# Edits to a minibinder against ZapA

The target is cell division protein ZapA from Alphaproteobacteria.

Target sequence: MGKVSINVNGRAFAVGCEDGEESAVAELGEQFNAHVCELAEQVGQIGDLRLFLMAALVLADELREAKRTCAGFEAQMTDSQSANAEGARKNNALAQSAAHALNEAAGRIEKLANQLDNDESA

Starting binder sequence: SSPAVIAQALKLRKMQRELRALQIILQLEKDGPAGPDDPDDQDIEGLVNKFAAKVEANEADLEALKAS

Here is the predicted structure of the unmutated complex.
């Protein structure tokens, strides 16, 4: 039974883990702390609960974007595989599809932000 | 297009995500049963406005990069 200390915004948390998981848990703590500290630099020390909620919302949004991007890649790979017996090289199609999916993900985030504000970008 | 445009666009996307999180927090506090009640401790609307201005400045920088 291992233990790891995680520091988030100057507050320490003691977390139990299985033997051999100490480094993985420490990395998760460092990644989360980096997000929280970055947010605190941007918005100030508005309270740990708000900062942690902000960080969670940012991470959740990043996760949703990553999942949409992966689903887009899988759909395009499936379409390419179904449509051809071996005609097109997968690398070229995947590269073009990845670029397109990233651009669409960025545009969708902008649309959601504009809808929340009722502001048109301009 | 150019690597500089791509880098600035990625920075802008990150800032827009952060702004959206702040807007959600502001909306939750406006719609919640508590409502606004402590302007000194709770200037979240002012914070959202300040951060939105930073996003607009970055948007202008990106547009200037595209035009050059």
């Amino acid at each position: 039974m291992g233990k790891v200390s995680i520091n988030v915004n100057g507050r320490a948390f003691a977390v139990g883990c299985e033997d051999g998981e100490e480094s993985a848990v420490a990395e998760l703590g460092e990644q989360f702390n980096a997000h929280v500290c970055e947010l605190a630099e941007q918005v100030g020390q508005i309270g740990d609960l708000r900062l942690f909620l902000m960080a969670a919302l940012v991470l959740a949004d990043e996760l949703r974007e990553a999942k949409r991007t992966c689903a887009g890649f899988e759909a395009q790979m499936t379409d390419s595989q179904s449509a051809n017996a071996e005609g097109a090289r997968k690398n070229n199609a995947l590269a073009q599809s990845a670029a397109h999916a990233l651009n669409e993900a960025a545009g969708r985030i902008e649309k959601l932000a504009n809808q929340l504000d009722n502001d048109e970008s301009a | 297009s150019s690597p500089a445009v791509i880098a600035q666009a990625l920075k802008l996307r990150k800032m827009q995500r952060e702004l959206r999180a702040l807007q959600i927090i502001l909306q939750l506090e406006k719609d919640g049963p508590a409502g606004p009640d402590d302007p000194d401790d709770q200037d979240i609307e002012g914070l959202v406005n300040k951060f939105a201005a930073k996003v607009e400045a970055n948007e202008a920088d990106l547009e200037a990069l595209k035009a050059s």

All structures and binding outcomes here were predicted by a computer model of the interface, and none was measured.

## 1. Arginine in place of Gln23

The starting design served as the first baseline. Its Gln23, on helix 1, had no lasting contact with the target. With arginine there, the mutant scored about level with the baseline, and the edit was not kept.

Arg23 found no steady partner either. Elsewhere, binder Glu18 gained a hydrogen bond to target Gln42, and binder Arg20 a salt bridge to target Asp61, with no evident benefit.

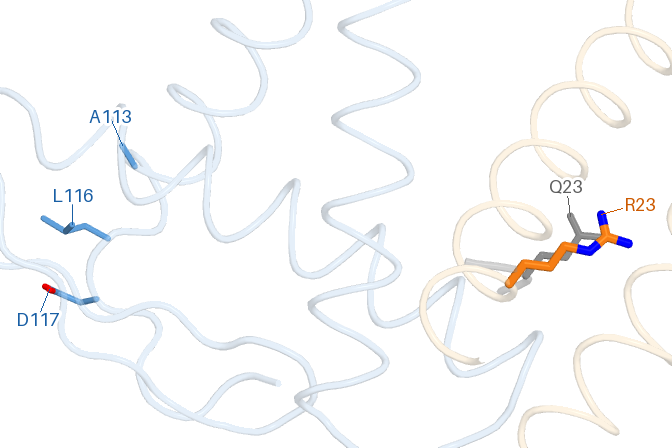
Arginine (orange) in place of binder Gln23 (gray), with target Ala113, Leu116 and Asp117 in blue. Each close-up shows one of several predicted models, with close polar atoms joined by dashes; only those that persist from model to model count as bonds in the text.

## 2. Lysine in place of Glu29

Binder Glu29, on helix 1, formed a salt bridge with target Arg50, and lysine reversed its charge. Predicted binding was essentially unchanged, so glutamate stayed.

Lys29 only grazed Arg50, while the binder shifted and brought its Ile44 against target Ile46. Either the salt bridge was worth little or the new packing made up for it.

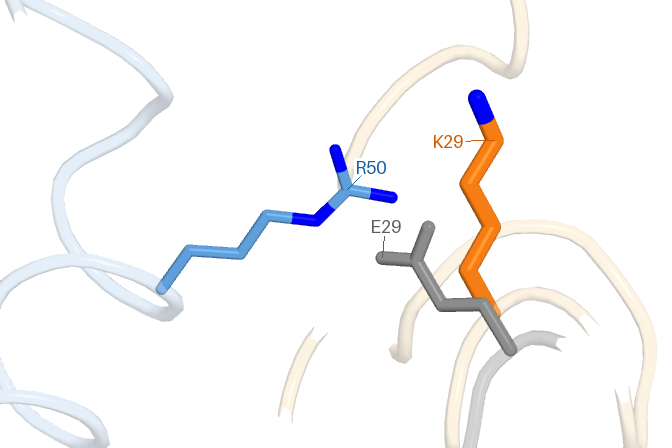
Lysine in place of binder Glu29, with target Arg50.

## 3. Serine in place of Phe51

On the binder's helix 2, Phe51 rested against target Gln42. Exchanging its ring for a small, polar serine was expected neither to help nor to hurt, and the baseline stood.

Ser51 made no consistent contact. The binder settled differently, with its Asp38 pairing with target Arg50 and its Ile44 meeting target Ile46, which may have offset the loss of the ring.

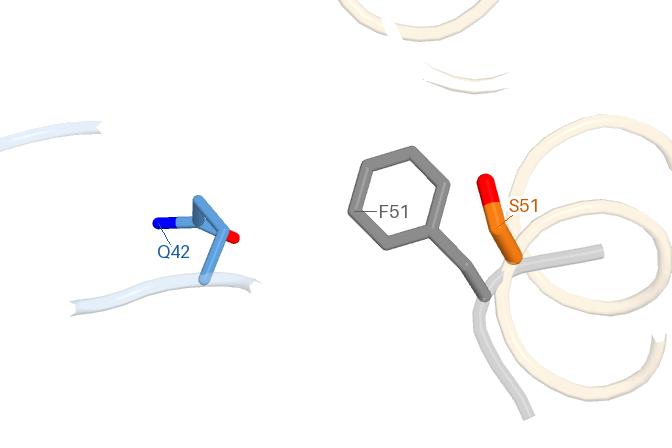
Serine in place of binder Phe51, with target Gln42.

## 4. Phenylalanine in place of Ile44

Binder Ile44, on helix 2, lay against target Arg50. The mutant with phenylalanine there outperformed the baseline in silico by a wide margin and became the new baseline.

Phe44 packed against both Ile46, in a target loop, and Arg50. An aromatic ring offers a broad surface to aliphatic side chains and to arginine, so it plausibly filled this site better. The binder also shifted: its Arg20 and Asp41 formed salt bridges with target Asp61 and Arg50, respectively, and its Glu18 no longer sat near the like charge of target Glu38. These changes may have contributed too.

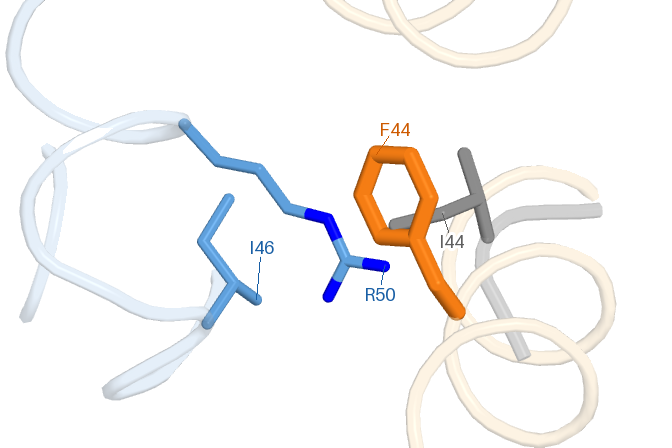
Phenylalanine in place of binder Ile44, with target Ile46 and Arg50.

## 5. Valine in place of Leu47

A helical turn beyond Phe44, binder Leu47 touched target Val43 and Ile46. Shortening it to valine was predicted to boost binding, and the edit was carried forward.

Val47 held on to Ile46 alone, and binder Ile25 lost its contact with target Arg50. These losses do not explain the gain, although a compact hydrophobic side chain may have fitted more easily beside the large ring.

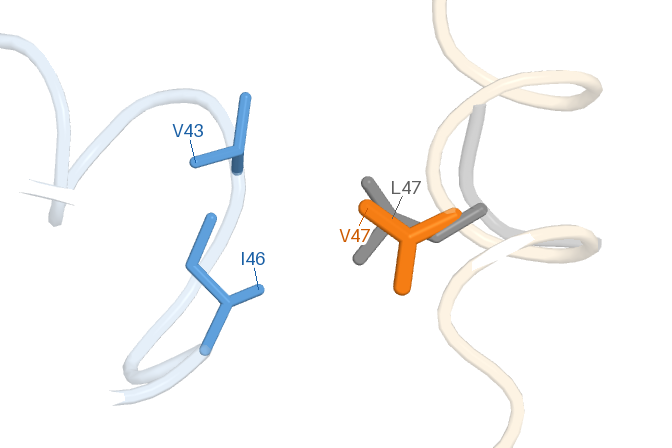
Valine in place of binder Leu47, with target Val43 and Ile46.

## 6. Glutamine in place of Phe44

This edit put a flexible, polar glutamine where binder Phe44 spanned target Ile46 and Arg50. The mutant scored far below the baseline and was dropped.

Gln44 left Ile46 and merely brushed Arg50. The salt bridge from binder Asp41 to Arg50 disappeared, as did the contact of binder Glu18 with target Met54. Binder Ile25 and Glu29 now leaned on Arg50, and binder Phe51 on target Gln42, but this apparently could not replace a large nonpolar surface at position 44.

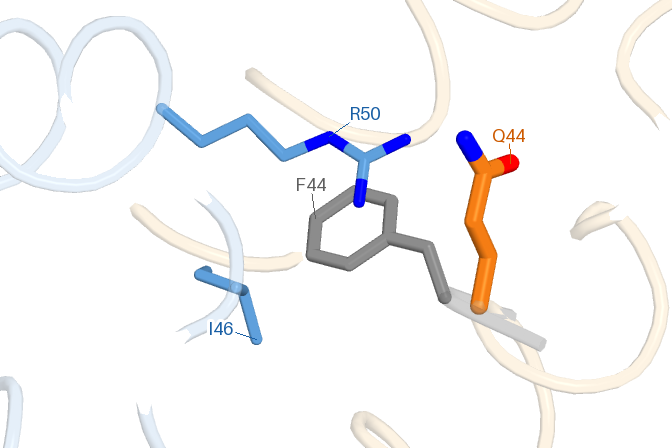
Glutamine in place of binder Phe44, with target Ile46 and Arg50.

## 7. Valine in place of Asp41

Binder Asp41, on helix 2, made a salt bridge with target Arg50. With an uncharged valine there, the mutant was more likely to bind, by the model, and it took over as the baseline.

Val41 hardly reached Arg50, but neighboring binder Asp40 picked up the salt bridge. The binder thus kept the pairing while shedding a charge from a very acidic stretch, which may have eased repulsion within its own chain.

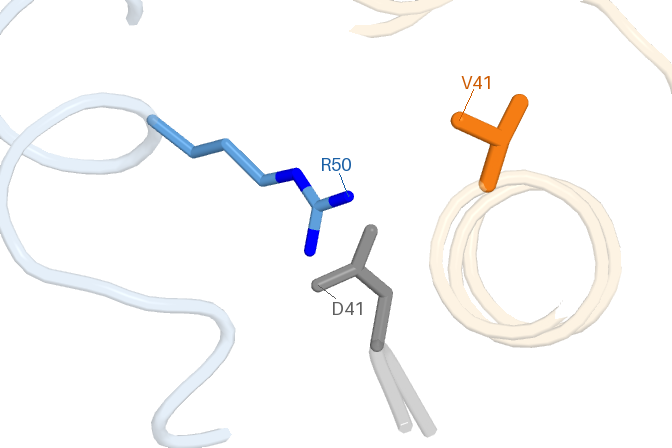
Valine in place of binder Asp41, with target Arg50 and the previous binder overlaid on the new pose.

## 8. Lysine in place of Glu59

Farther along helix 2, binder Glu59 had no regular partner on the target. Reversing its charge with lysine made no appreciable difference in silico, and the edit was set aside. Lys59 was equally unengaged, which suggests that charge mattered little this far from the interface.

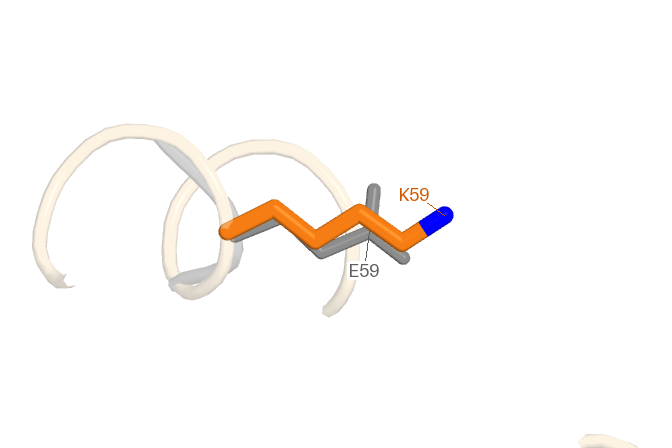
Lysine in place of binder Glu59, with the previous binder overlaid on the new pose and no target residue near enough to draw.

## 9. Phenylalanine in place of Arg20

Binder Arg20, on helix 1, was paired with target Asp61 in a salt bridge. The phenylalanine mutant scored on a par with the baseline, which kept its arginine.

Phe20 found no stable contact, so the bridge was lost at no visible cost. Exposed salt bridges often add little, because water solvates the separated charges well, and that may have applied here.

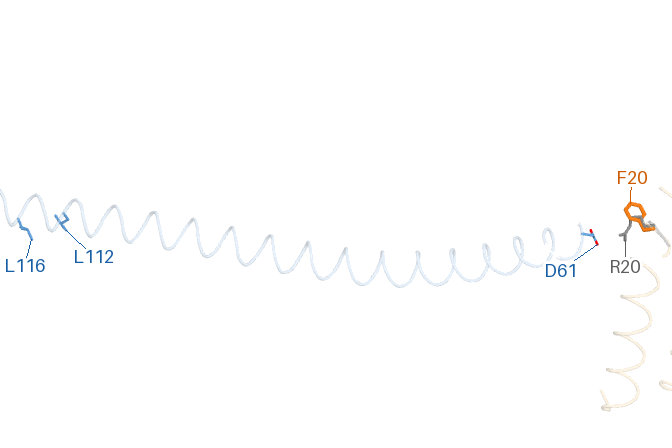
Phenylalanine in place of binder Arg20, with target Asp61, Leu112 and Leu116.

## 10. Isoleucine in place of Glu18

Although charged, Glu18 on the binder's helix 1 lay against the nonpolar target residues Leu39 and Met54. Isoleucine there left predicted binding about where it had been and was not adopted.

Ile18 touched Leu39 but no longer Met54. A better chemical match may have been canceled by a shorter reach, or the position may simply have been tolerant.

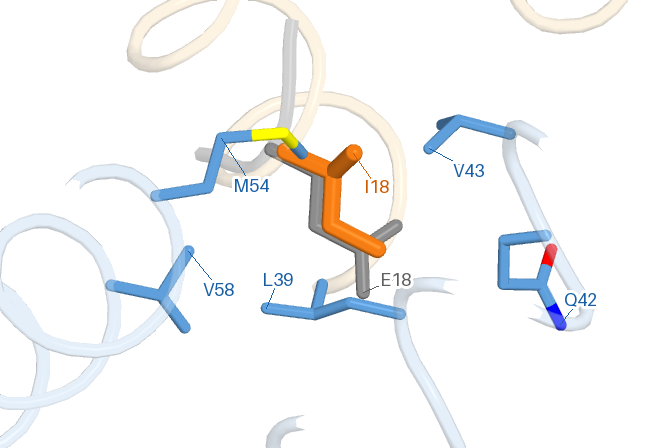
Isoleucine in place of binder Glu18, with target Leu39, Gln42, Val43, Met54 and Val58.

## 11. Proline in place of Ala21

Binder Ala21 sat within helix 1, close against target Met54 and Leu57. Proline at this position was expected to hurt binding, so alanine remained.

Pro21 touched the same residues, but its neighbors were disturbed. Binder Ile24 and Ile25 came away from target Leu57, and binder Glu18 left Met54 and approached the like charge of target Glu38, although binder Leu22 gained contact with target Val43. Proline lacks the amide hydrogen needed for helical hydrogen bonding and probably distorted this part of the helix.

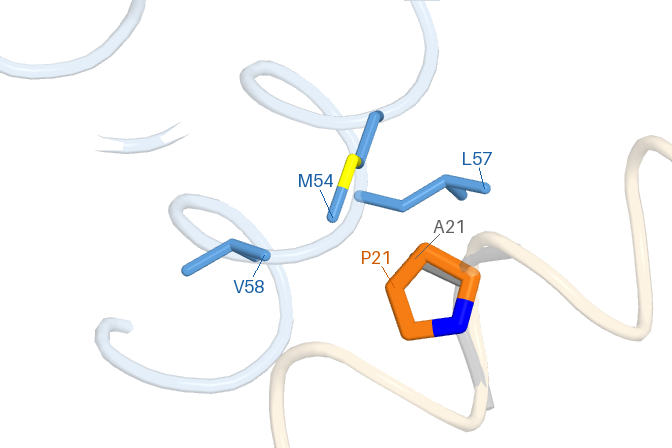
Proline in place of binder Ala21, with target Met54, Leu57 and Val58.

## 12. Aspartate in place of Glu29

Aspartate shortened binder Glu29, a salt-bridge partner of target Arg50, while preserving its charge. The model rated the mutant and the baseline about equally, and the edit went no further.

Asp29 still formed the bridge. Since lysine had also been tolerated in the starting design, neither length nor charge seemed critical here.

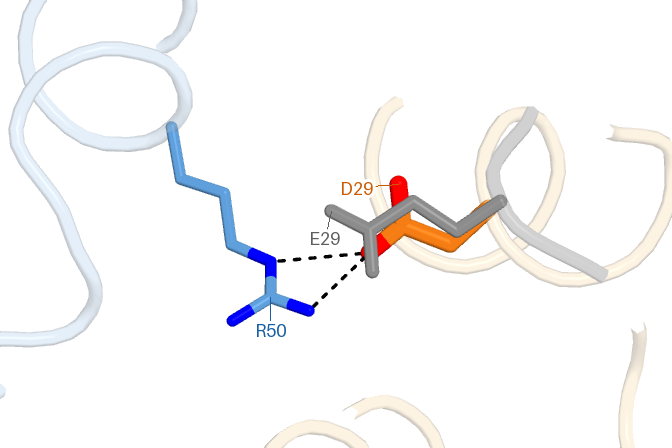
Aspartate in place of binder Glu29, with target Arg50.

## 13. Arginine in place of Glu18

A long, positive arginine replaced binder Glu18, which touched target Leu39 and Met54. By the model, this mutant was about as likely to bind as the baseline, and glutamate was retained.

Arg18 kept those contacts, formed a salt bridge with target Glu38, and both packed against and hydrogen-bonded to target Gln42. The cost of desolvating and ordering a flexible side chain may have absorbed the benefit. A richer set of contacts need not mean stronger predicted binding.

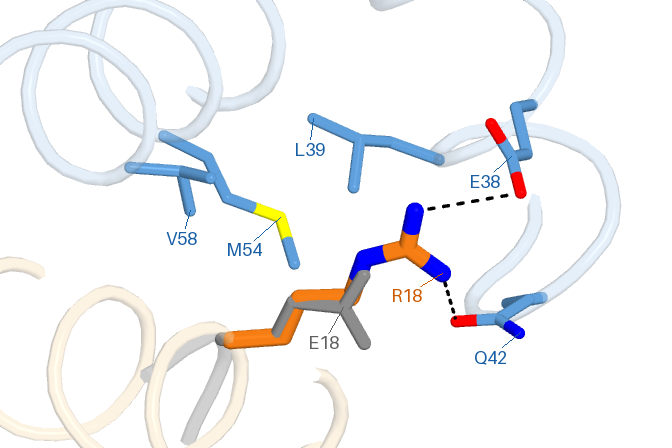
Arginine in place of binder Glu18, with target Glu38, Leu39, Gln42, Met54 and Val58.

## 14. Glutamine in place of Leu62

Binder Leu62, late in helix 2, made no persistent contact with the target. The edit to glutamine was neutral in silico and was left behind.

Gln62 also stayed out of the interface. Binder Phe44 lost its contact with target Ile46 without a penalty, a hint that this contact alone did not account for the ring's value.

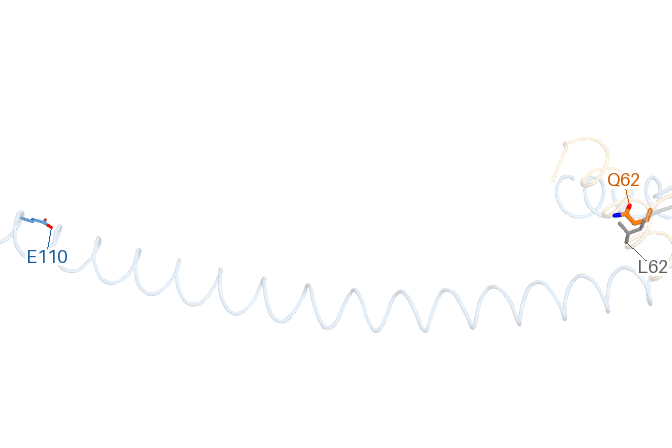
Glutamine in place of binder Leu62, with target Glu110.

## 15. Methionine in place of Ile25

On helix 1, binder Ile25 nestled against a hydrophobic patch formed by target Leu53, Met54 and Leu57. Methionine was predicted to diminish binding and was rejected.

Met25 covered the same patch and reached target Arg50 as well, so lost contacts do not explain the result. The stiffer, branched isoleucine may have fitted more snugly and given up less freedom of motion.

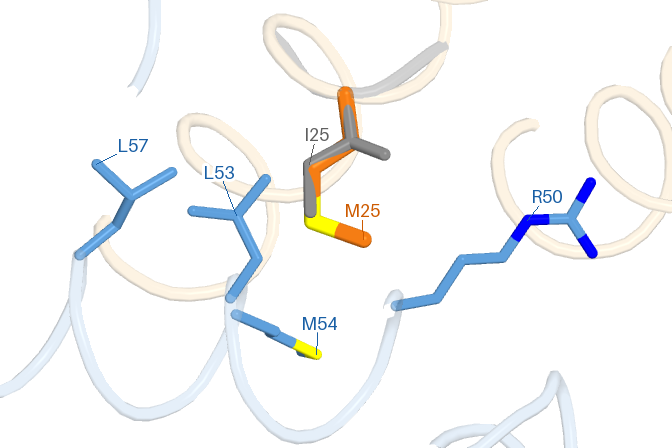
Methionine in place of binder Ile25, with target Arg50, Leu53, Met54 and Leu57 and the previous binder overlaid on the new pose.

## 16. Asparagine in place of Lys14

Binder Lys14 extended from helix 1 to form a salt bridge with target Glu38. With the shorter, neutral asparagine, the mutant scored much like the baseline, and lysine stayed.

Asn14 had no dependable target contact. As at position 20, the charge pair appeared to be dispensable.

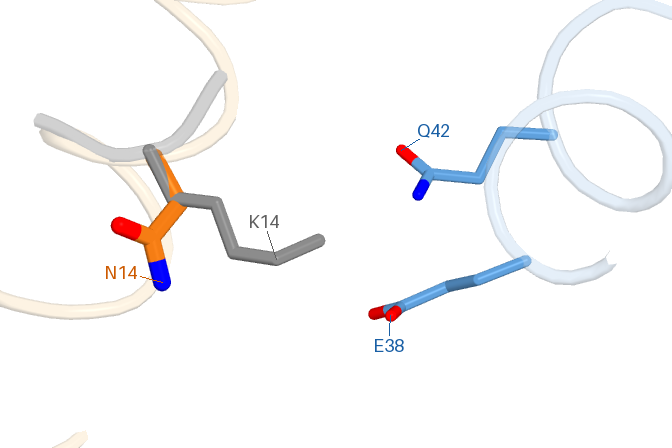
Asparagine in place of binder Lys14, with target Glu38 and Gln42.

## 17. Methionine in place of Arg20

Methionine offered a long but uncharged side chain where binder Arg20 bridged to target Asp61. Predicted binding scarcely moved, and the baseline was unchanged.

Met20 rested against Asp61 without the ionic attraction. Arginine, phenylalanine and methionine had all fared alike, so the target seemed to ask little of this position.

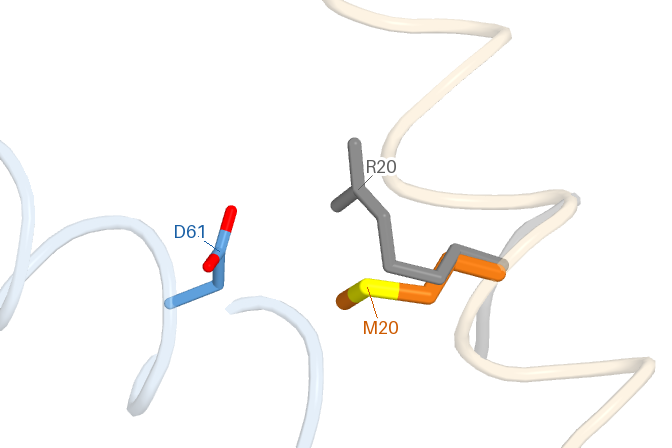
Methionine in place of binder Arg20, with target Asp61 and the previous binder overlaid on the new pose.

## 18. Isoleucine in place of Phe44

This edit returned binder Phe44, which lay across target Ile46 and Arg50, to the original isoleucine, now alongside Val41 and Val47. The mutant underperformed the baseline in silico, and phenylalanine was kept.

Ile44 touched both of the same target residues. The difference probably lay in how fully each side chain covered them, with the flat ring offering more surface than isoleucine.

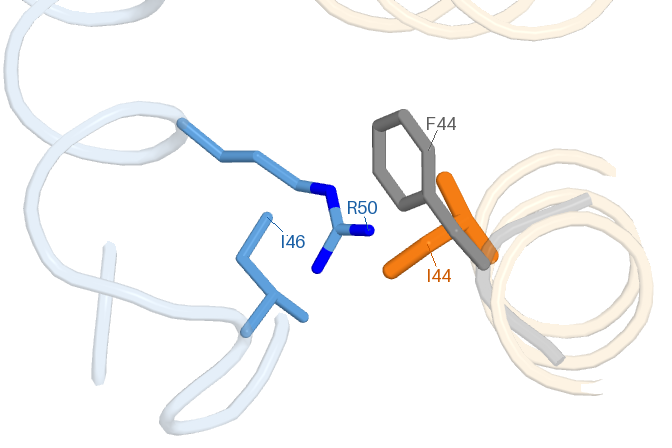
Isoleucine in place of binder Phe44, with target Ile46 and Arg50.

## 19. Alanine in place of Leu10

Early in helix 1, binder Leu10 had no sustained contact with the target. Trimming it to alanine was expected to have little effect, and the edit was not taken up. Ala10 likewise made no steady contact, so there was presumably little to lose.

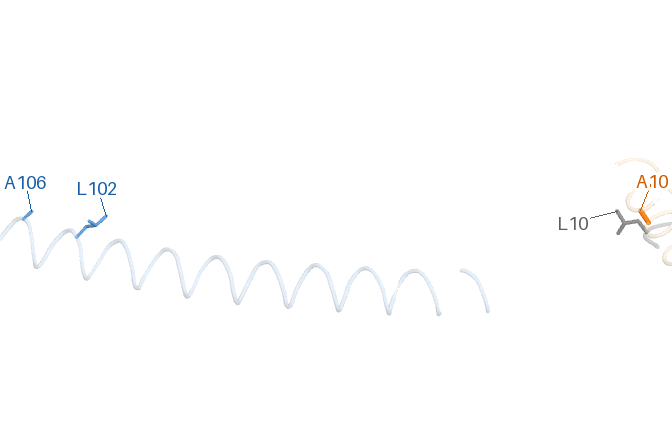
Alanine in place of binder Leu10, with target Leu102 and Ala106.

## The best design and what the target wants

Mutant 7 was the best design overall, with valine in place of Asp41, phenylalanine in place of Ile44 and valine in place of Leu47. It scored far above the starting design, and its interface was predicted with confidence.

Final binder sequence: SSPAVIAQALKLRKMQRELRALQIILQLEKDGPAGPDDPDVQDFEGVVNKFAAKVEANEADLEALKAS

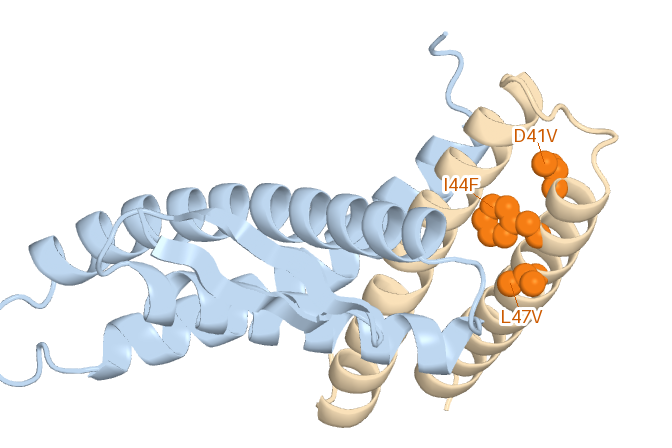
The whole final complex, with the target in pale blue, the binder in pale orange and the side chains that differ from the start as orange spheres.

On the binder's helix 2, the predictions favor a broad aromatic side chain at position 44, against target Ile46 and Arg50. Isoleucine scored below phenylalanine there, and polar glutamine far below. They also favor compact valine over leucine at 47, next to target Ile46, and valine over aspartate at 41, with binder Asp40 available to pair with Arg50.

On helix 1, they favor an undistorted hydrophobic face against target Leu53, Met54 and Leu57, with alanine at 21 and branched isoleucine at 25. Binder Leu22 and Ile24 completed that face, and binder Arg17 formed salt bridges with target Asp61 and Glu62, but these residues were never edited, so their importance is untested.

Binder positions 14, 18, 20 and 29 each tolerated a change of charge, and edits away from the interface, at 10, 23, 59 and 62, made little difference. For this target, the predictions favor well-fitted nonpolar packing over added salt bridges, and they argue against proline at 21, methionine at 25 and giving up the ring at 44.